# Side-chain swaps in a minibinder for deoxyribonuclease NucA/NucB

The target is deoxyribonuclease NucA/NucB from Bacteroidales.

Target sequence: MKEVDADTHKVEVTISKSDYPETGQHIEDAIVSGKPDIVTIARDKAKQNRANSLRGIKTRPKLDRDEWPMAMFKEGGTNADIRHISASDNRGAGSAIGNALIDYPNGTKVKVIIKNR

Starting binder: QKKTVNLLSKEENKALGEEALETFRAYRAGKIKLSKKELKRTLQIIRNVYPPGSPPTKEIEKELKELQ

Predicted starting complex, target first:
Amino acid sequence: MKEVDADTHKVEVTISKSDYPETGQHIEDAIVSGKPDIVTIARDKAKQNRANSLRGIKTRPKLDRDEWPMAMFKEGGTNADIRHISASDNRGAGSAIGNALIDYPNGTKVKVIIKNR
Amino acid sequence: QKKTVNLLSKEENKALGEEALETFRAYRAGKIKLSKKELKRTLQIIRNVYPPGSPPTKEIEKELKELQ
């Protein structure tokens, strides 16, 4: 659906820190540091984006290398912000974001909003 | 107008995946019919919820490939 206000996005995704505290904090910090809060769905690029973003960054026990922007977005990849967070938080948030956006095609612009509650 | 979506809890999202897997199995067995759009959505939910290489993601591998 086409944009109807000054912003260039069609969909807002709200992420609650009460549900996903570490993912929510990482995304908020990354946006404050200059990473985008409006991203574009590009599922066909996710594998390459993940490879590019995680190259040279080691895994740690019980932690995942969280990415903002996520690999499923065009803006992900080489310049993504990487943070080790709990695997449970990262995998939960990643699955839920994927499912929240499931009905939207590649090319959909998404604004991500972080709420404290 | 913009659409707002909220994330499911971890438990709710897991339940969504279990339901999708049951739907896929019924479809594969010929017990129900799914449109192409419904099948695509079902497969994507399963992929999102279950880890790569897990039994559920292996079950759907052929159909997932056909979506591309």

All structures and binding outcomes here are computed predictions, not measurements.

## The binder's strand, loop and second helix

The first candidate has isoleucine in place of Val5 and aspartate in place of Asn48. Val5 pairs its backbone with target Glu12 and Thr14 and packs against target Ala100, while Asn48 hydrogen-bonds to target Ser95 and Asn99. Engagement with the target likely fades sharply. No reliable complex emerges, so neither swap can be singled out.

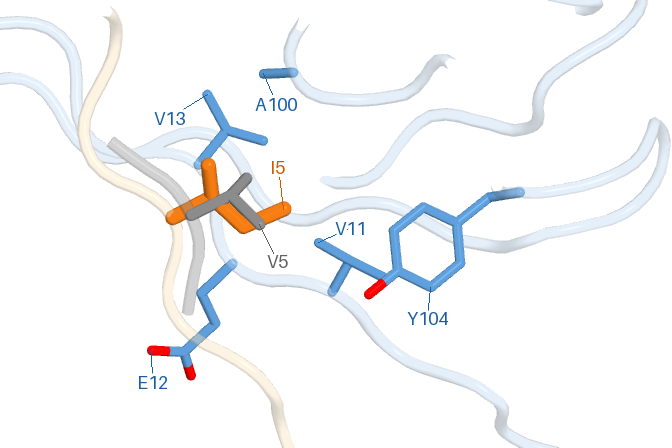
Isoleucine in place of Val5 near target Glu12 and Ala100, with the old side chain gray, the new one orange and target residues blue. Dashes in these pictures mark polar contacts in a single prediction; the text follows the consensus of the predictions, so the two can differ.

Next come methionine in place of Arg41 and glutamine in place of Ile45. Arg41 forms a salt bridge with target Asp103 and rests on target Ile102, which Ile45 only grazes. This variant probably binds far less strongly. Its placement is uncertain, but methionine cannot supply the charge that pairs with Asp103.

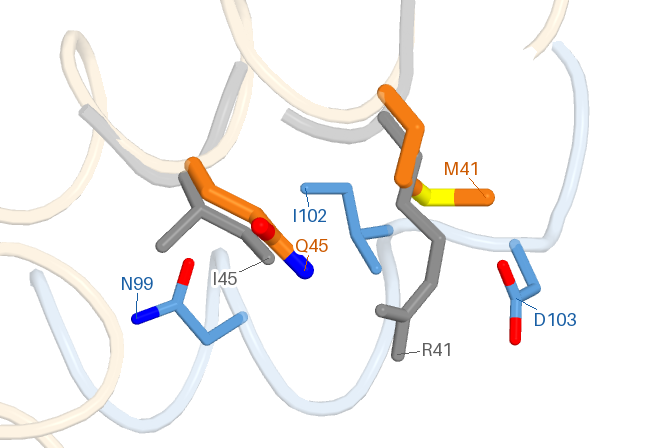
Methionine in place of Arg41 and glutamine in place of Ile45, near target Asn99, Ile102 and Asp103.

Another candidate combines tryptophan in place of Arg41 with phenylalanine in place of Leu7, a loop residue nestled against target Ile15, Tyr20, Ala96 and Ile97. With these swaps, predicted affinity falls steeply. No dependable arrangement is found; crowding at position 7 and the missing charge at 41 are both plausible causes.

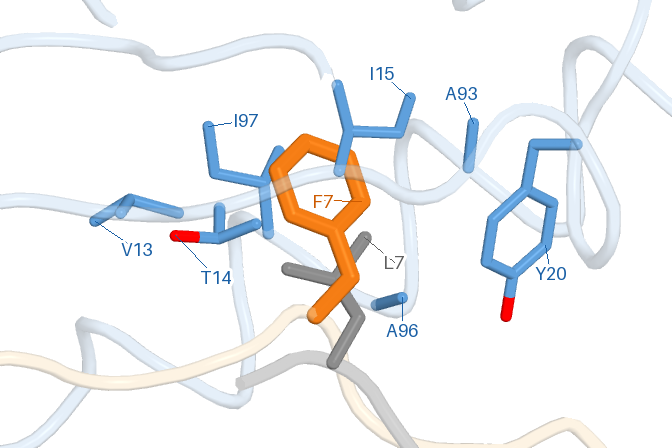
Phenylalanine in place of Leu7, among target Ile15, Tyr20, Ala96 and Ile97.

Threonine in place of Lys2 is tried with methionine in place of Leu8. Lys2 forms a salt bridge with target Asp7, and the Leu8 backbone bonds to target Tyr20. The pair appears inconsequential for predicted binding, and the starting design stays the parent. Thr2 bonds to the backbone of target His9 and touches target Val11 and Glu12. Met8 keeps the Tyr20 bond, which needs no particular side chain.

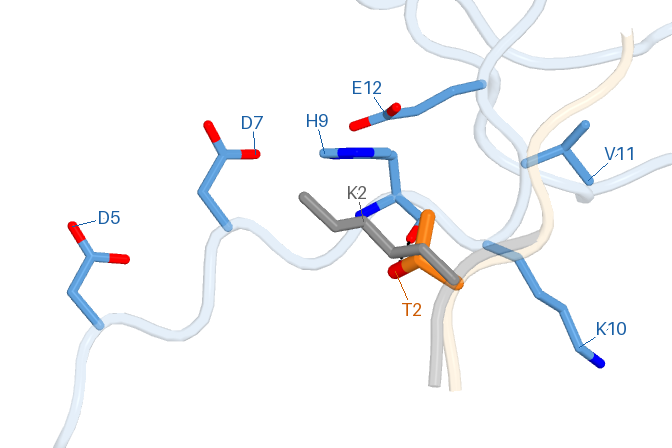
Threonine in place of Lys2, near target Asp7, His9, Val11 and Glu12.

The next candidate has glutamate in place of Ser9, which skims target Tyr20, and glutamine in place of Asn48, which lies against target Gly98 and Asn99. In the prediction, it may well bind less avidly. No convincing complex forms. Glutamine could be too long for asparagine's hydrogen bonds, though Glu9 may also contribute.

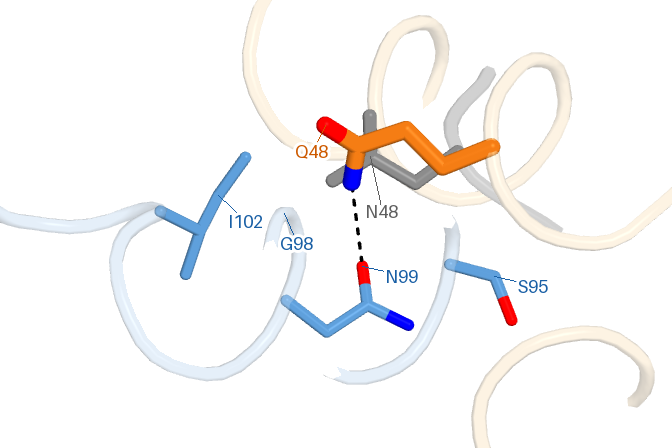
Glutamine in place of Asn48, near target Ser95, Gly98 and Asn99.

Tyrosine in place of Leu7, in the hydrophobic patch, accompanies isoleucine in place of Gln44, which rests on target Ile102. Relative to the parent, these swaps make a poorer predicted binder. Ile44 still meets Ile102, but Tyr7 lacks leucine's contact with target Ile97. The backbone bonds from Val5 to target Thr14 and from Leu8 to target Tyr20 disappear, suggesting that the ring displaces the neighboring chain.

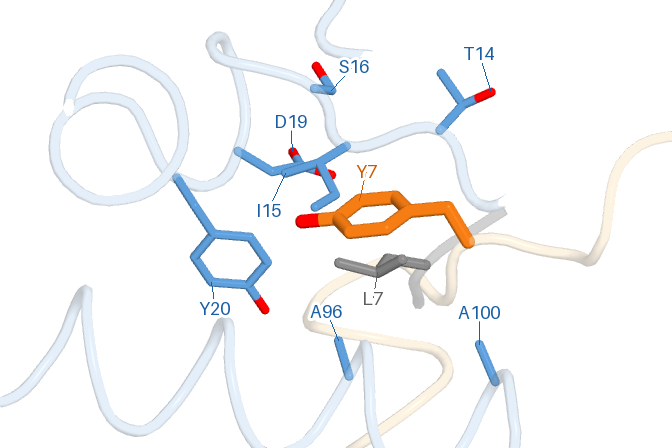
Tyrosine in place of Leu7, near target Thr14, Ile15, Tyr20 and Ala96.

## The binder's strand and neighboring helices

Arginine in place of Lys3 is paired with glutamate in place of Asn6. The Lys3 backbone bonds to target Lys10 and Glu12, while Asn6 only brushes target Thr14. Engagement likely intensifies greatly, and this candidate becomes the parent. Arg3 preserves the backbone pairing, and Glu6 packs on Thr14 and forms a salt bridge with target Lys115. That charge pair is a plausible source of the gain, although the swaps are not tested separately.

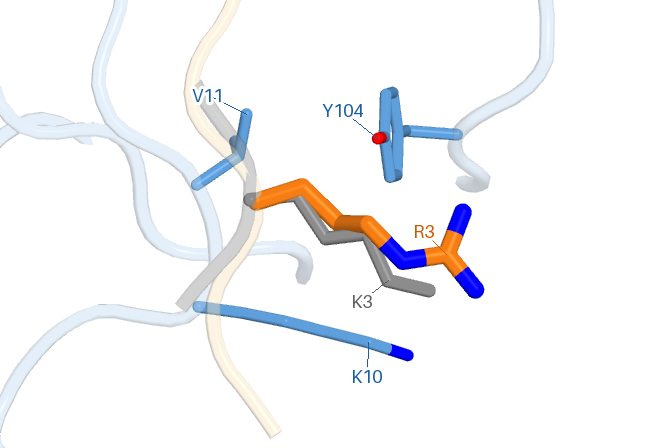
Arginine in place of Lys3, beside target Lys10, Val11 and Tyr104.

The following candidate reverses two charges, with lysine in place of Glu6, the partner of target Lys115, and glutamate in place of the binder's Lys10, which bonds to target Tyr20 and Ser88. It probably binds much less strongly. Both new residues make only glancing contact, and Leu7 loses a backbone bond that it makes to target Thr14 in the parent. Repulsion between Lys6 and Lys115 may contribute.

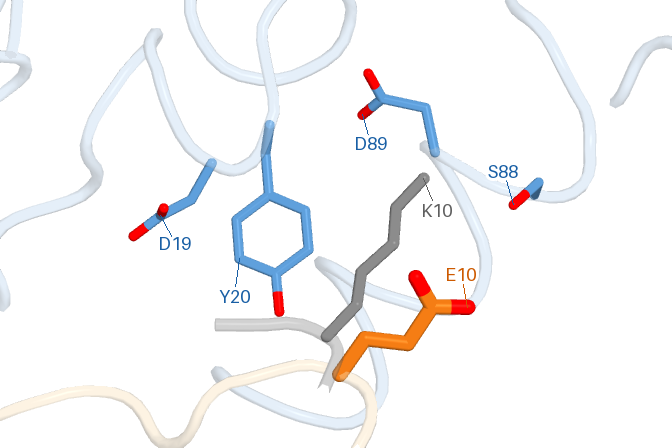
Glutamate in place of the binder's Lys10, near target Asp19, Tyr20, Ser88 and Asp89.

Threonine in place of Lys2, which now rests on target Lys10, returns with valine in place of Thr4, which scarcely reaches target Glu12 and Thr14. With these swaps, predicted affinity holds steady, and the parent is retained. Thr2 adds packing on target Val11 and Glu12, while Val4 stays peripheral. Neither original side chain seems essential.

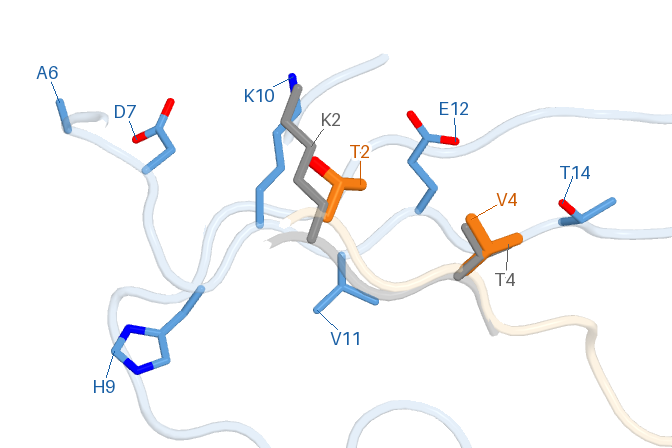
Threonine in place of Lys2 and valine in place of Thr4, along target Lys10, Val11, Glu12 and Thr14.

Glutamine in place of Glu6, at the salt bridge, comes with tyrosine in place of Leu8, whose backbone holds target Tyr20. The pair appears highly detrimental to predicted binding. Gln6 loses target Thr14 and Lys115, and Tyr8 lies on target Asn99 without the Tyr20 bond. Glutamine has glutamate's length, so charge may be what matters, though the bulky Tyr8 could also unseat the loop.

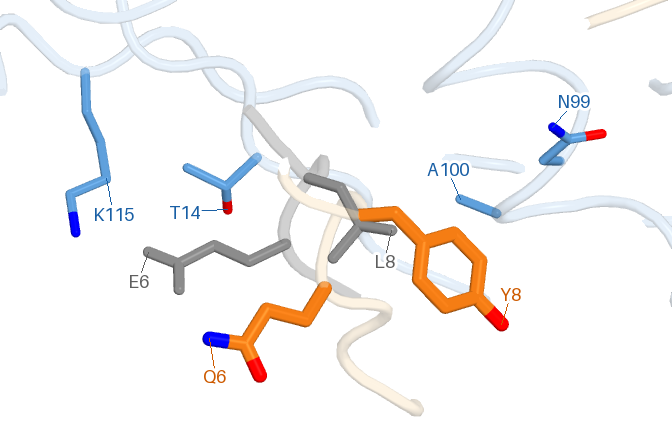
Tyrosine in place of Leu8 and glutamine in place of Glu6, with target Thr14, Asn99, Ala100 and Lys115.

Histidine then goes in place of both Glu6, which reaches target Lys115, and Ile45, which in this parent packs on target Ile102. The modelled binder may well hold the target less avidly. His6 hydrogen-bonds to target Thr14, and His45 bonds to target Asn99 while still touching Ile102. These bonds apparently do not make up for the salt bridge.

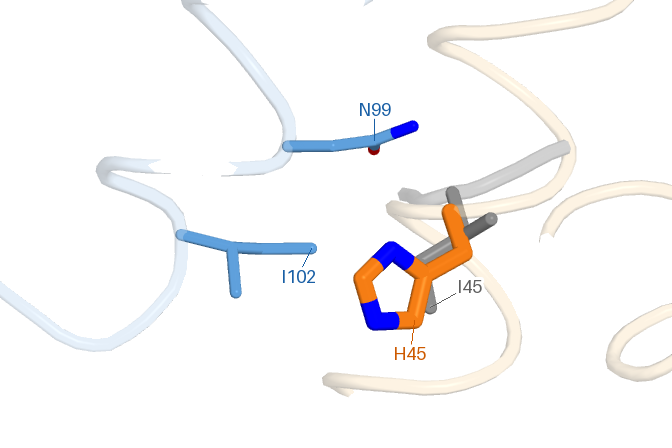
Histidine in place of Ile45, beside target Asn99 and Ile102.

Aspartate in place of Glu6, again at the salt bridge, is combined with glycine in place of Asn13, which hydrogen-bonds to target Ser95 and Asn99. Relative to the parent, they make a far poorer predicted binder. Gly13 gives up those bonds, Asp6 misses target Lys115, and backbone bonds to target Thr14 and Tyr20 are lost. Aspartate keeps the charge but may be too short to use it.

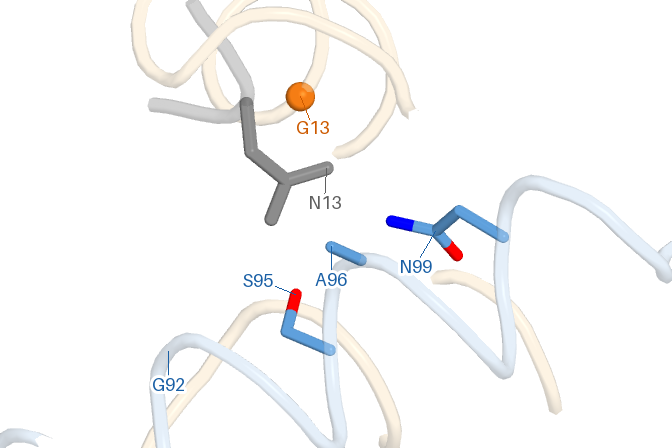
Glycine in place of Asn13, facing target Ser95, Ala96 and Asn99.

## The binder's helices and the loop by target Tyr20

The next candidate has proline in place of the binder's Lys10, which contacts target Tyr20 and Ser88, and arginine in place of Thr57, which has no lasting target contact. Engagement likely intensifies, and this becomes the parent. Pro10 packs on target Asp19 and Tyr20, while Arg57 stays off the interface. Elsewhere, Pro51 meets target Arg91, Arg41 leaves target Ile102, and Arg47 nears the like-charged target Arg43. Proline suits the start of a helix and may steady this one, but its effect is not isolated.

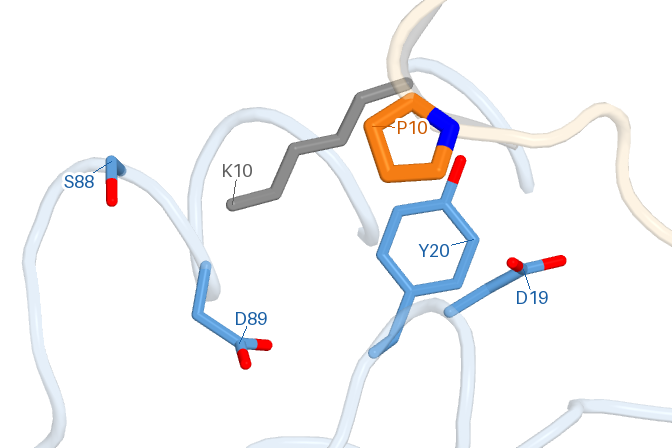
Proline in place of the binder's Lys10, near target Asp19, Tyr20 and Ser88.

Alanine goes in place of both Glu22 and Glu61, neither of which steadily touches the target. This variant probably binds about as strongly as the parent and is not carried forward. The alanines also lie outside the interface, which may explain their neutrality.

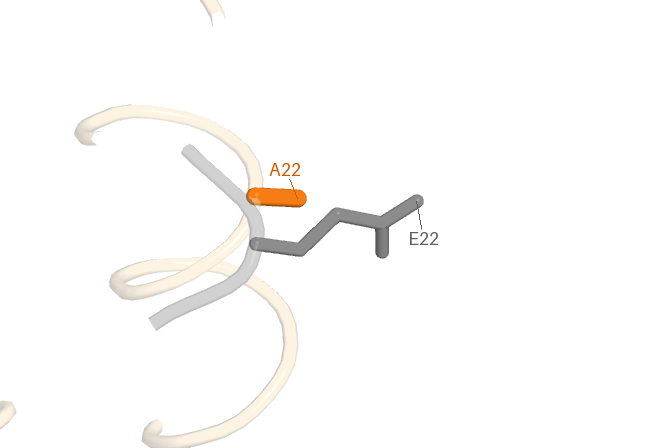
Alanine in place of Glu22, with no target residue close enough to draw.

Arginine in place of Lys2, now paired with target Glu12, accompanies tyrosine in place of Leu7, which occupies the patch around target Ile15 and Ile97. With these swaps, predicted affinity drops sharply, and no reliable complex is obtained. Arginine conserves the charge, so the ring is the likelier cause, in line with the earlier aromatic swaps there.

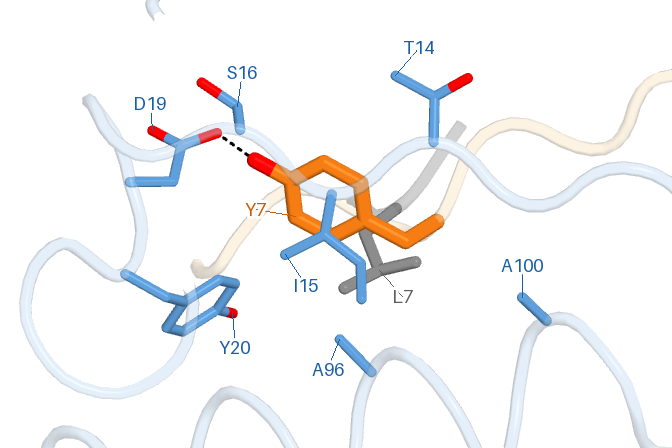
Tyrosine in place of Leu7, beside target Ile15, Tyr20, Ala96 and Ala100.

Valine in place of Leu8, whose backbone bonds to target Tyr20, joins glycine in place of Asn13, the partner of target Ser95 and Asn99. The pair appears inconsequential for predicted binding, and the parent stands. Val8 keeps the backbone bond, while Gly13 loses steady contact. Asn13 thus seems dispensable here, which points to Asp6 as the main problem in the earlier glycine candidate.

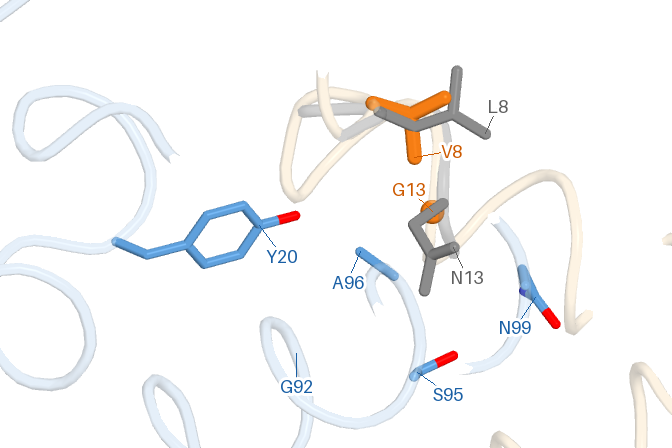
Glycine in place of Asn13 and valine in place of Leu8, with target Tyr20, Ser95, Ala96 and Asn99.

Asparagine in place of Arg41, which pairs with target Asp103, is tried with glutamate in place of Ile45, now only fringing target Asn99 and Ile102. The modelled binder may well bind far less avidly. Its position on the target is unresolved, but trading a positive charge for a nearby negative one would plausibly disfavor the approach to Asp103.

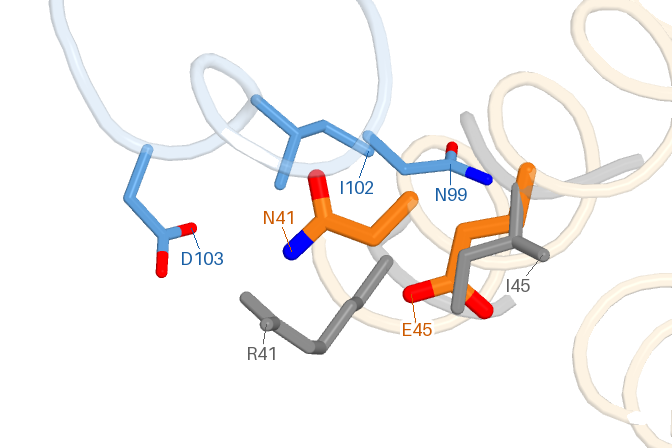
Asparagine in place of Arg41 and glutamate in place of Ile45, near target Asn99, Ile102 and Asp103.

## The whole interface

The best design carries arginine in place of Lys3, glutamate in place of Asn6, proline in place of Lys10 and arginine in place of Thr57. It is predicted to bind far better than the starting design, with a confidently modelled interface.

Final binder: QKRTVELLSPEENKALGEEALETFRAYRAGKIKLSKKELKRTLQIIRNVYPPGSPPRKEIEKELKELQ

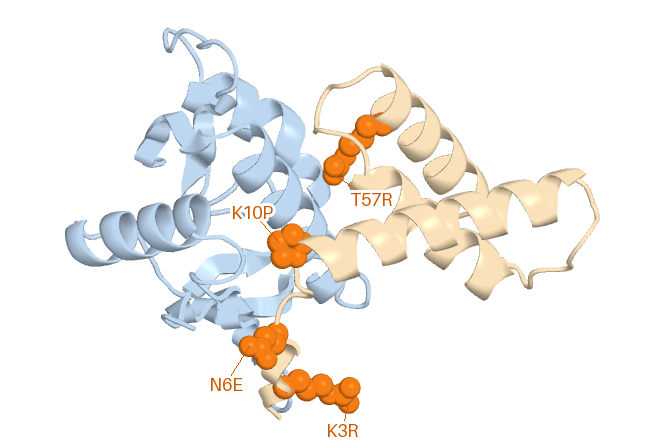
The final complex, with the target pale blue, the binder pale orange and side chains that differ from the start as orange spheres.

The predictions favor a binder strand that pairs through residues 3, 5 and 7 with the backbone of target Lys10, Glu12 and Thr14. They favor glutamate at position 6, with both the charge and the length to reach target Lys115, and leucine at 7 against target Ile15, Tyr20, Ala96 and Ile97. Proline at 10 suits target Asp19 and Tyr20. On the second helix, the favored residues are arginine at 41 for target Asp103 and asparagine at 48 for target Ser95 and Asn99.

Positions 2, 4, 13, 22 and 61 appear tolerant of the swaps tried, and position 8 accepts methionine or valine. Since every swap is made as part of a pair, the cautions are inferences: the predictions disfavor aromatic rings at 7, a shorter, neutral or positive residue at 6, loss of the positive charge at 41, and replacement of Asn48.